# Designing a minibinder against NAD(P)H-quinone oxidoreductase subunit N

The target is NAD(P)H-quinone oxidoreductase subunit N from *Picosynechococcus* sp.

Target sequence: MALLTTGKSFIRTVEKSGAVAVYAPLEGGFEGRYVRRLRCSGYSVVNLTARGLGDVAAYLTQYHGIRPPHLGKKDIAGSGAAVGLRYYVPGIASYQLENLPQKSKGIILWIIEGFVLSRQEQEYLVSLTQDNPQIKVVVEMGGDRQFSFKPLADLLV

Starting binder sequence: GRYQIRLKAYDKRFFDDPDPQPPLFETFFVLNVDSEEEALEARRDVAEELREHFRGYAFIFKLTLLDENGEPVGPTIEVDPDDN

The two are predicted to dock like this:
């Protein structure tokens, strides 16, 4: 009863707000259940660690030009990721959107260790979901006695 | 010869997860080099650059020799994250 009501409320909050902060018991298992519910609702779910993202804006949505020093001396065929003397790596969200299955409603970026995200990074995530309706974000902000959630934007007031 | 170098990126925290994880992204590039050793050297240069910018990621590289029509010739070489 309560678990079923919480699951529907969670999905609706993700869909309505676009970006949701979650708090869960340290025992674990809650995130797996809710990830499964999101997948059953028609989303592709991508698991990420906030600590590994670096600059959130750059690594989620922007193509990155890299220029390895030794590679610039080799004869580079202009195909794939190569443009001129640079190699371009896609942003994670951009790649996932371009490769969405036809039946998918969109992507969920499920970000763990969200407590390391700055206010500016949290604001960026909210904006990302507002500007891109097919992108949703769930951020694990920390432990709590019970599973709870709220729109990420509510933390920013 | 011409080598296609494909890479898949994974979050390091989830790379060894027993549940299958999709790659965060996948891309490729093609190089004209004189040998397989030079292709592997170019791959190492790309991996080193990526590690500087994407410290939380693990990368799998696949190298495939191409013929003049862009078709694979011979076996594909896979380089795991532990070798990057």
């Amino acid at each position: 009863m309560a678990l079923l009501t919480t699951g529907k409320s969670f999905i609706r909050t993700v869909e309505k707000s676009g970006a949701v902060a979650v708090y869960a018991p340290l025992e674990g298992g809650f995130e797996g259940r809710y990830v499964r519910r999101l997948r059953c609702s028609g989303y592709s779910v991508v698991n990420l660690t906030a600590r590994g993202l670096g600059d959130v804006a750059a690594y989620l949505t922007q193509y990155h030009g890299i220029r390895p020093p030794h590679l610039g001396k080799k004869d580079i065929a202009g195909s794939g990721a190569a443009v001129g003397l640079r190699y371009y790596v896609p942003g994670i969200a951009s790649y996932q959107l371009e490769n969405l299955p036809q039946k998918s409603k969109g992507i969920i970026l499920w970000i763990i260790e969200g407590f390391v995200l700055s206010r500016q990074e949290q604001e960026y995530l909210v904006s990302l979901t507002q500007d891109n309706p097919q992108i949703k974000v769930v951020v694990e902000m920390g432990g709590d006695r019970q599973f709870s959630f709220k729109p990420l934007a509510d933390l920013l007031v | 010869g011409r080598y296609q170098i494909r890479l898949k990126a994974y979050d390091k925290r989830f790379f060894d997860d027993p549940d299958p994880q999709p790659p965060l992204f996948e891309t490729f590039f093609v190089l004209n080099v004189d040998s397989e050793e030079e292709a592997l050297e170019a791959r190492r240069d790309v991996a080193e650059e990526l590690r500087e910018h994407f410290r939380g990621y693990a990368f799998i590289f696949k190298l495939t020799l191409l013929d003049e029509n862009g078709e694979p010739v011979g076996p594909t070489i896979e380089v795991d994250p532990d070798d990057n």

All structures and outcomes described here are computational predictions of the interface, not measurements.

## The binder's first helix, second strand and nearby loops

Trial 1 makes the binder mutation A42I, and computed binding stays about level. In the first helix, Ala42 rests against target Lys74, whereas isoleucine meets target Leu71. This is a natural hydrophobic pairing, but binder Leu31 loses its own contact with that leucine, so the effects may cancel. The starting design remains the current lead.

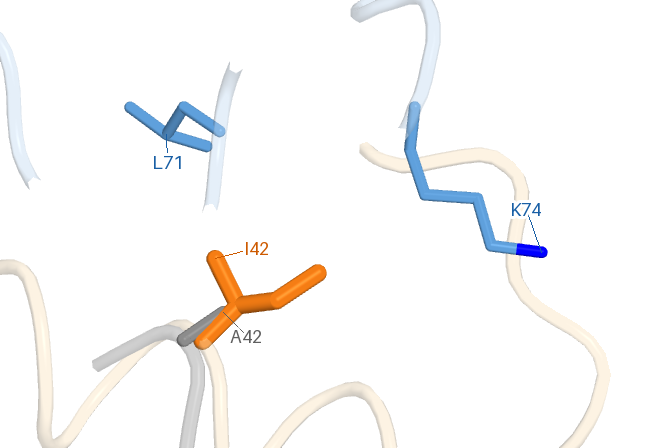
A42I beside target Leu71 and Lys74, with the old side chain gray, the new one orange and target residues blue. Throughout, dashed lines are the polar contacts of just the one model drawn; a bond that most other predictions lack is treated as absent in the text.

Trial 2, F14Q+D45Y+E49L, underperforms in silico. In the current lead, loop residue Phe14 covers target Asn47, Leu48 and Ile112, binder Asp45 hydrogen-bonds to target His70, and binder Glu49 lies against target Ile66 and Pro68. The mutant cannot be placed reliably, and no single mutation can be blamed.

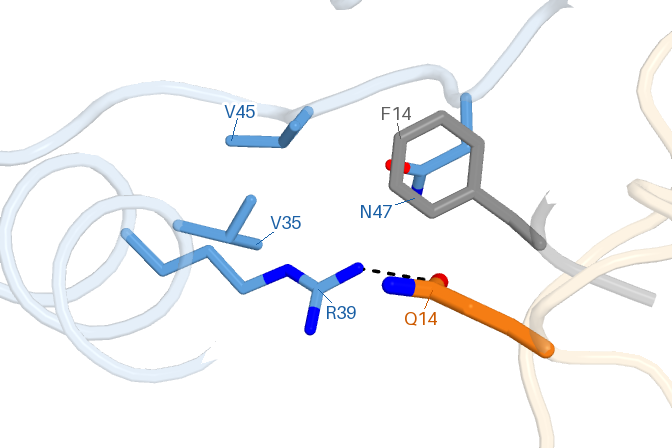
F14Q near target Val35, Arg39, Val45 and Asn47, with the old binder overlaid on the new pose.

Trial 3 introduces H53F, with little effect on the modelled interaction. Both residues hydrogen-bond to target Tyr59 through the binder's helix backbone, which may explain why the ring can be exchanged.

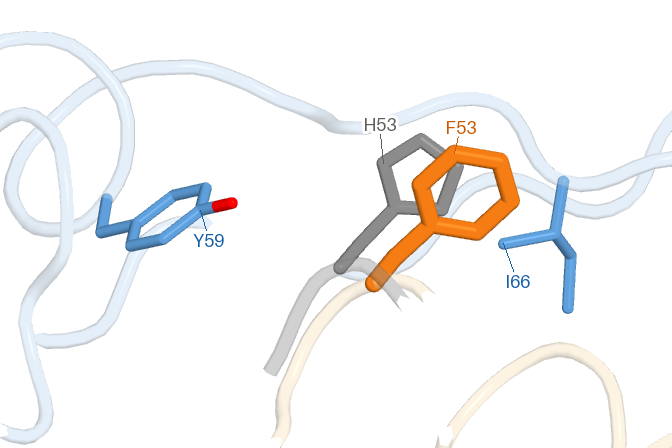
H53F with target Tyr59 and Ile66.

In trial 4, F28E leaves computed binding about the same. On the binder's second strand, Phe28 contacts target Gly80 and makes a backbone hydrogen bond with target Ala81, while glutamate only grazes target Ser79 and Gly80. The binder shifts, and a new hydrogen bond from its Glu26 to target Tyr95 may help compensate.

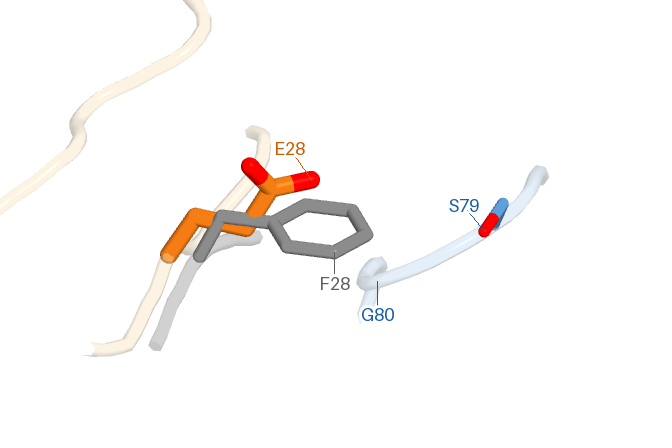
F28E with target Ser79 and Gly80.

Trial 5 combines F14R+F28E+D45E, and the modelled interaction gets weaker. Two aromatic contact residues become charged, and the acid that bonds to target His70 grows longer. No dependable pose emerges. Since F28E is tolerated alone, suspicion falls on the other mutations or on the combination.

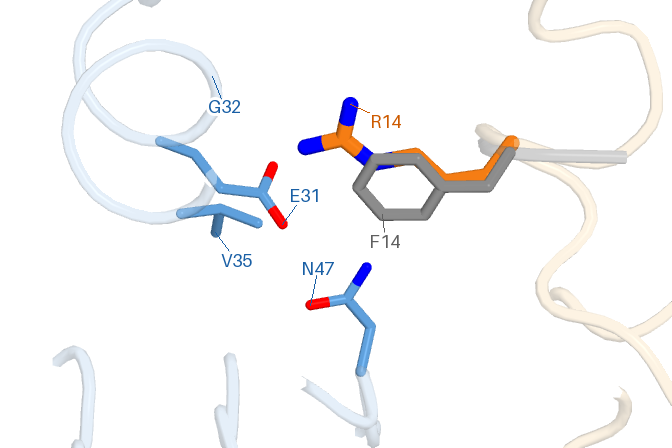
F14R near target Glu31, Gly32, Val35 and Asn47, with the old binder overlaid on the new pose.

Trial 6, V33A, is expected to hurt. Binder Val33 sits in a loop and only brushes target Lys74, and the mutant's placement is uncertain, so contacts do not explain the loss. The branched valine may support the loop's own shape.

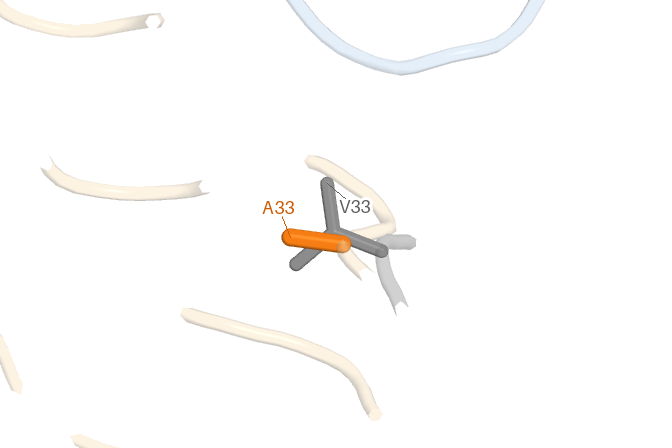
V33A, with the old binder overlaid on the new pose and no target residue close enough to draw.

Trial 7, F14T+F28Q+E38W, roughly matches the current lead in silico. Binder Thr14 keeps target Asn47 but loses Leu48 and Ile112, and binder Gln28 finds no consistent partner. In the shifted pose, binder Trp38 lies against target Lys73 and Lys74, where glutamate made only glancing contact with the latter. Aromatic rings suit long lysine side chains, so this may offset the losses.

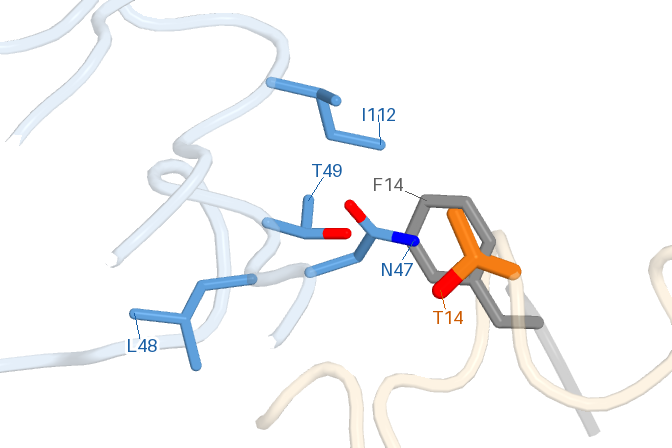
F14T with target Asn47, Leu48, Thr49 and Ile112.

## Around target Leu71 and Gly52

Trial 8 makes N32P, and computed binding goes up. Binder Asn32 touches target Asp75 and shares a backbone hydrogen bond with it. Proline gives this up to set its nonpolar ring against target Leu71, while binder Asp45 gains contact with target Pro69 and a bond to the backbone of target His70. A stiffer loop and hydrophobic packing plausibly both contribute. This design becomes the current lead.

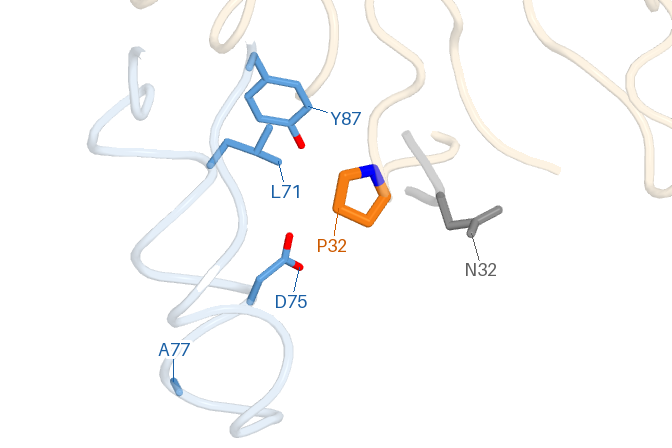
N32P with target Leu71, Asp75, Ala77 and Tyr87.

Trial 9, E41R+A42I+Y57S, outperforms the current lead in silico. Binder Ile42 settles against target Leu71, which alanine now scarcely reaches. Binder loop position 57 trades a faint contact with target Ile92 for packing against Gly52, and binder Arg41 just reaches target His70. A42I was neutral before Pro32 was present, and its share here cannot be separated. All three mutations are carried forward.

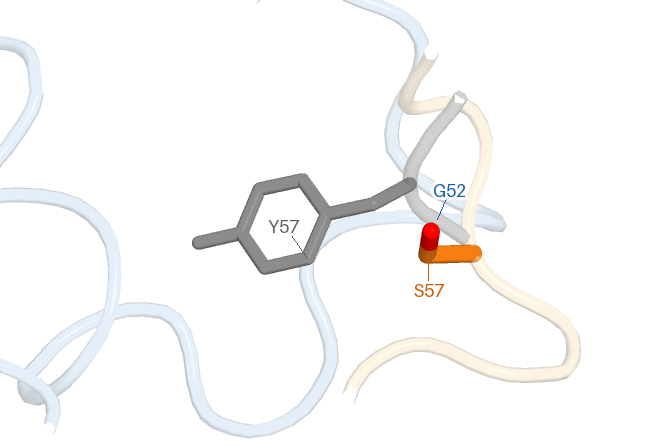
Y57S near target Gly52, with the old binder overlaid on the new pose.

With F29I+P32W+A58Q in trial 10, computed binding goes down. Binder Phe29 spans target Ile66 and Tyr87, but the smaller isoleucine keeps only Tyr87. Binder Trp32 loses proline's contact with target Leu71 and finds no stable replacement. Binder position 58 extends its reach from target Thr49 to Arg51 and Gly52, apparently without making up for the lost hydrophobic packing.

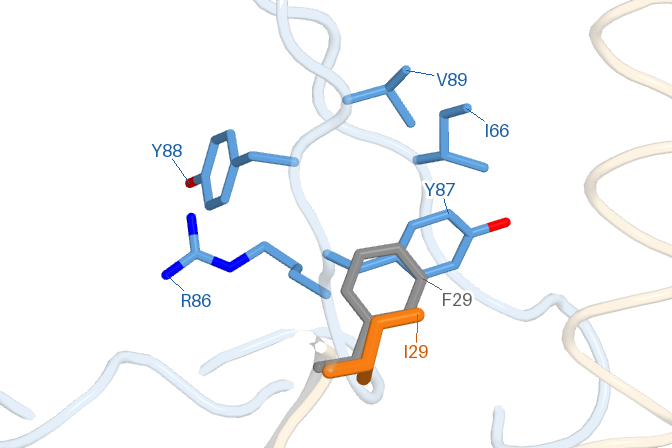
F29I with target Ile66, Arg86, Tyr87, Tyr88 and Val89.

## The target strand from Asn47 to Thr49

Trial 11, D11N+Q21E+P32N, probably weakens the modelled interaction. Binder Asn11 still hydrogen-bonds to target Thr49 but lacks aspartate's packing against it and Leu48. Binder Glu21 gains a salt bridge to target Arg39 while giving up glutamine's bond to the backbone of target Asn47. Binder Asn32 only skims target Leu71. A loss would fit trial 8, though the proline reversal is not isolated here.

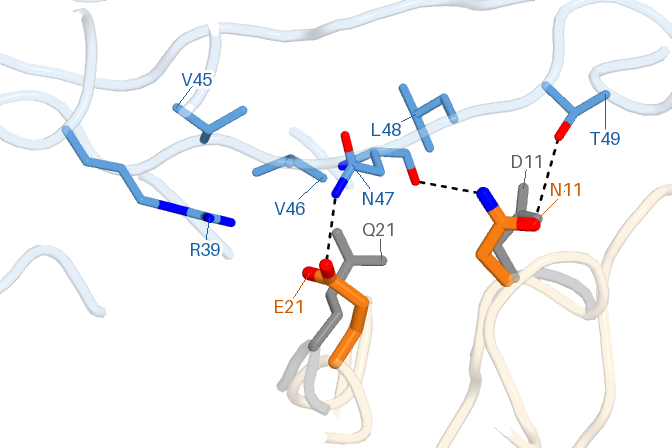
D11N+Q21E with target Arg39 and Val45 through Thr49.

Trial 12 tests Q21S, and computed binding holds steady. The binder's loop glutamine hydrogen-bonds to both side chain and backbone of target Asn47, whereas serine bonds to target Arg39. One polar partner seems able to replace another. The current lead keeps Gln21.

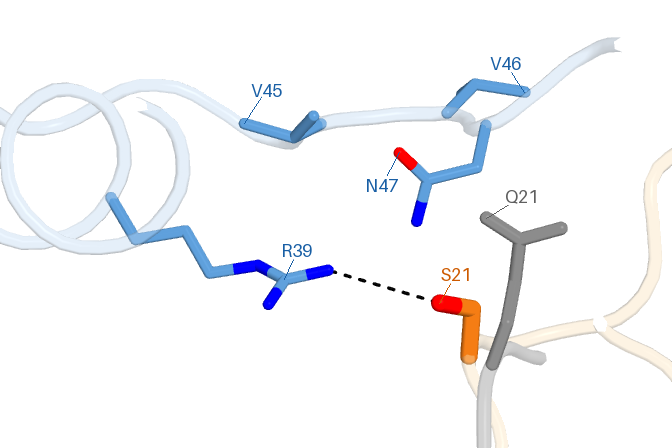
Q21S with target Arg39, Val45, Val46 and Asn47.

In trial 13, F14K is expected to hurt. Lysine keeps the contact with target Asn47 and forms a salt bridge with Glu31, but it abandons target Leu48 and Ile112. Binder Gln21 also loosens its hold on target Asn47. The charge pair seems a poor exchange for covering a hydrophobic patch. Threonine's similar loss in trial 7 may have been masked by the accompanying changes.

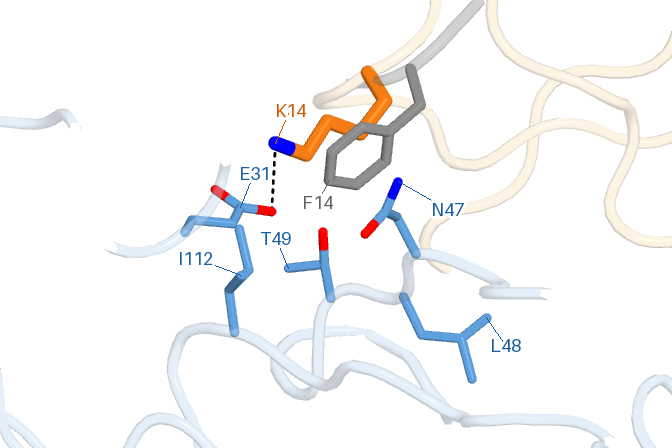
F14K with target Glu31, Asn47, Leu48, Thr49 and Ile112.

Trial 14, R13N+R41L+V46Q, underperforms in silico. Binder Arg13 lies against target Ile112 and forms a salt bridge with Glu113, while the short, neutral asparagine bonds to target Thr49 instead. In the binder helix, Leu41 has no lasting contact, and position 46 moves from target Pro68 to Pro69. The lost salt bridge is a plausible cause, but it is not tested alone.

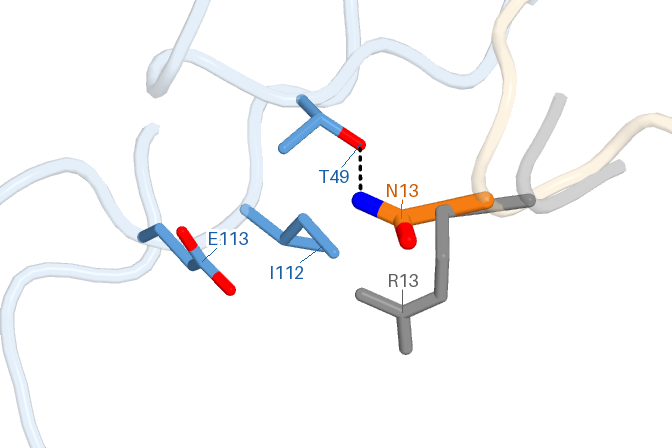
R13N with target Thr49, Ile112 and Glu113.

Trial 15 makes D11T, leaving the modelled interaction essentially unchanged. Threonine on the binder's first strand loses aspartate's hydrogen bonds to target Thr49. Binder Phe14 also leaves target Asn47 and Leu48, but binder Phe15 moves onto both, along with Ile112. Keeping a ring on this patch may cushion the loss. The mutation is not retained.

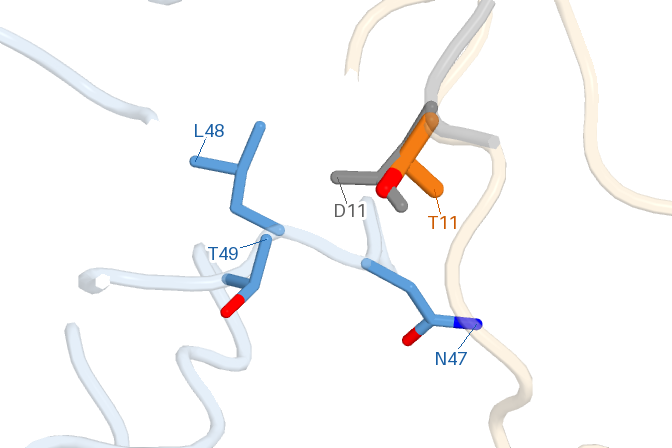
D11T with target Asn47, Leu48 and Thr49.

## The end of the binder's first helix and its second strand

In trial 16, H53R+F59M+K62E raises computed binding slightly. Binder Arg53 keeps histidine's contact with target Ile66 and adds a hydrogen bond to the backbone of Gly65. On the binder's third strand, position 59 moves from target Ile92 to target Tyr59, while position 62 has no regular partner before or after. Binder Ala58 also gains a backbone hydrogen bond with target Gly52. The credit cannot be divided, and all three mutations join the current lead.

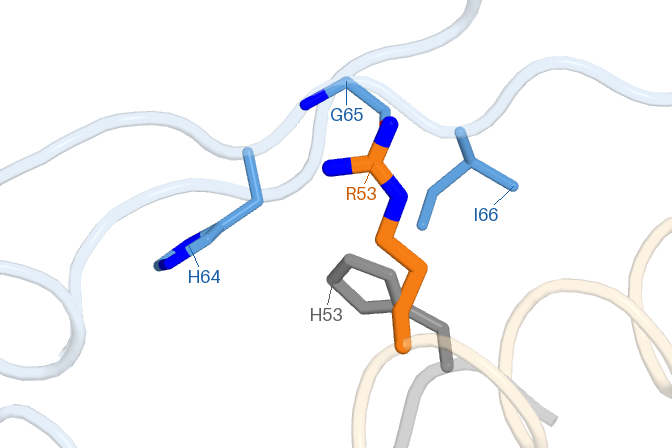
H53R with target His64, Gly65 and Ile66.

Trial 17 combines Q21D+L24Y+P32W, and the modelled interaction gets much weaker. In the current lead, Gln21 touches target Asn47, Leu24 nestles against target Leu48 and Ile92, and Pro32 now meets target Leu85. Bulky rings may fit these last two sites poorly, but there is no trustworthy pose to confirm it.

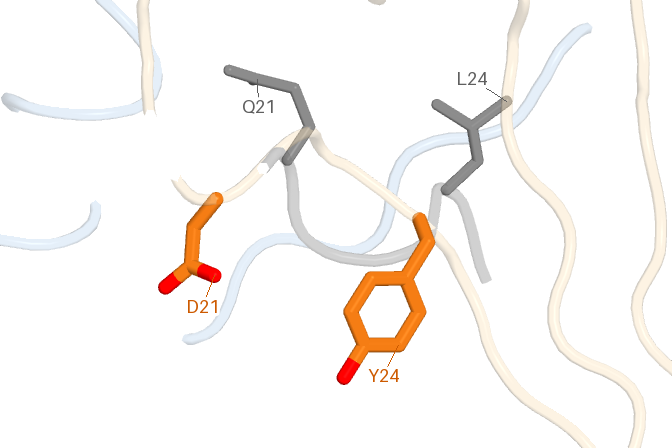
L24Y+Q21D, with the old binder overlaid on the new pose and no target residue close enough to draw.

Trial 18, R53L, is expected to help slightly. Leucine gives up arginine's contacts with target Gly65 and Ile66, rests against target His64, and bonds through its backbone to target Tyr59. Binder Asp45 also engages target His70 more fully. Since phenylalanine was neutral here in the starting design, the gain may reflect shape and context more than hydrophobicity alone. Leu53 is carried forward.

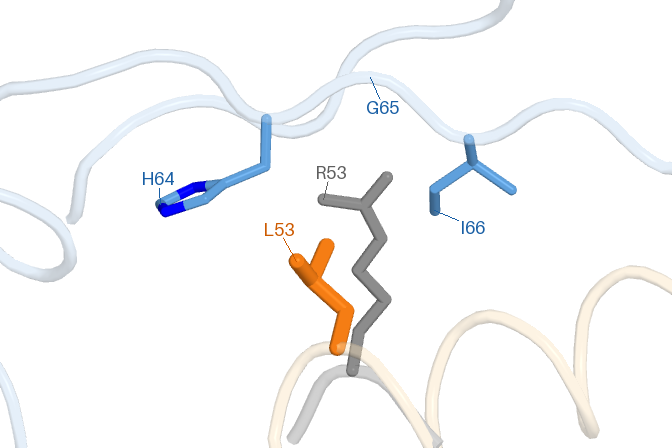
R53L with target His64, Gly65 and Ile66.

Trial 19 makes V30L+F54V+R55Y, and computed binding drops. Binder position 30 loses its backbone hydrogen bond to target Tyr87. Binder Phe54 bridges target Tyr59 and Val89, but the smaller valine reaches only Tyr59. Binder Tyr55 meets target Leu53, Tyr59 and His64, where arginine had no settled contact, yet this added packing apparently cannot offset the losses.

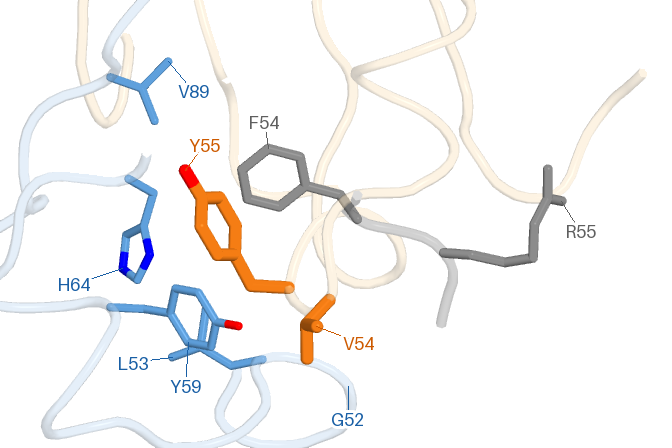
R55Y+F54V near target Gly52, Leu53, Tyr59, His64 and Val89, with the old binder overlaid on the new pose.

## The whole interface

The best design comes from trial 18 and carries N32P+E41R+A42I+H53L+Y57S+F59M+K62E. It far outperforms the starting design in silico, and its interface is predicted with moderate confidence.

Final binder sequence: GRYQIRLKAYDKRFFDDPDPQPPLFETFFVLPVDSEEEALRIRRDVAEELRELFRGSAMIFELTLLDENGEPVGPTIEVDPDDN

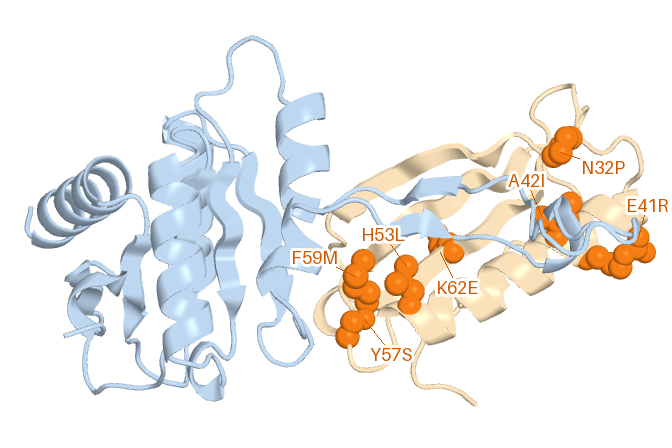
The final complex, with the target pale blue, the binder pale orange and side chains that differ from the start as orange spheres.

The predictions favor a binder that covers the target's hydrophobic patches with side chains of fitting size. Binder Pro32, the clearest single gain, meets target Leu71 and Leu85, with binder Ile42 nearby on target Pro68 and Leu71. Phenylalanine suits binder position 14, over target Leu48 and Ile112, and leucine is slightly preferred to arginine at binder position 53. Binder Leu24, Phe25, Phe29 and Phe54 together cover the target surface around Tyr59, Tyr87, Val89 and Ile92, though none is tested alone.

The favored design also keeps polar contacts, with binder Arg13 opposite target Glu113 and binder Asp45 bonded to target His70. Designs that replace either fare worse, always alongside other mutations. Binder positions 11 and 21 tolerate small polar alternatives, and position 28 accepts glutamate in the starting design.

The predictions disfavor lysine at binder position 14 and alanine at 33, as well as combinations that replace Pro32 or shrink Phe29 or Phe54. On this target, a new salt bridge or extra contact is not expected to repay the loss of existing hydrophobic packing reliably.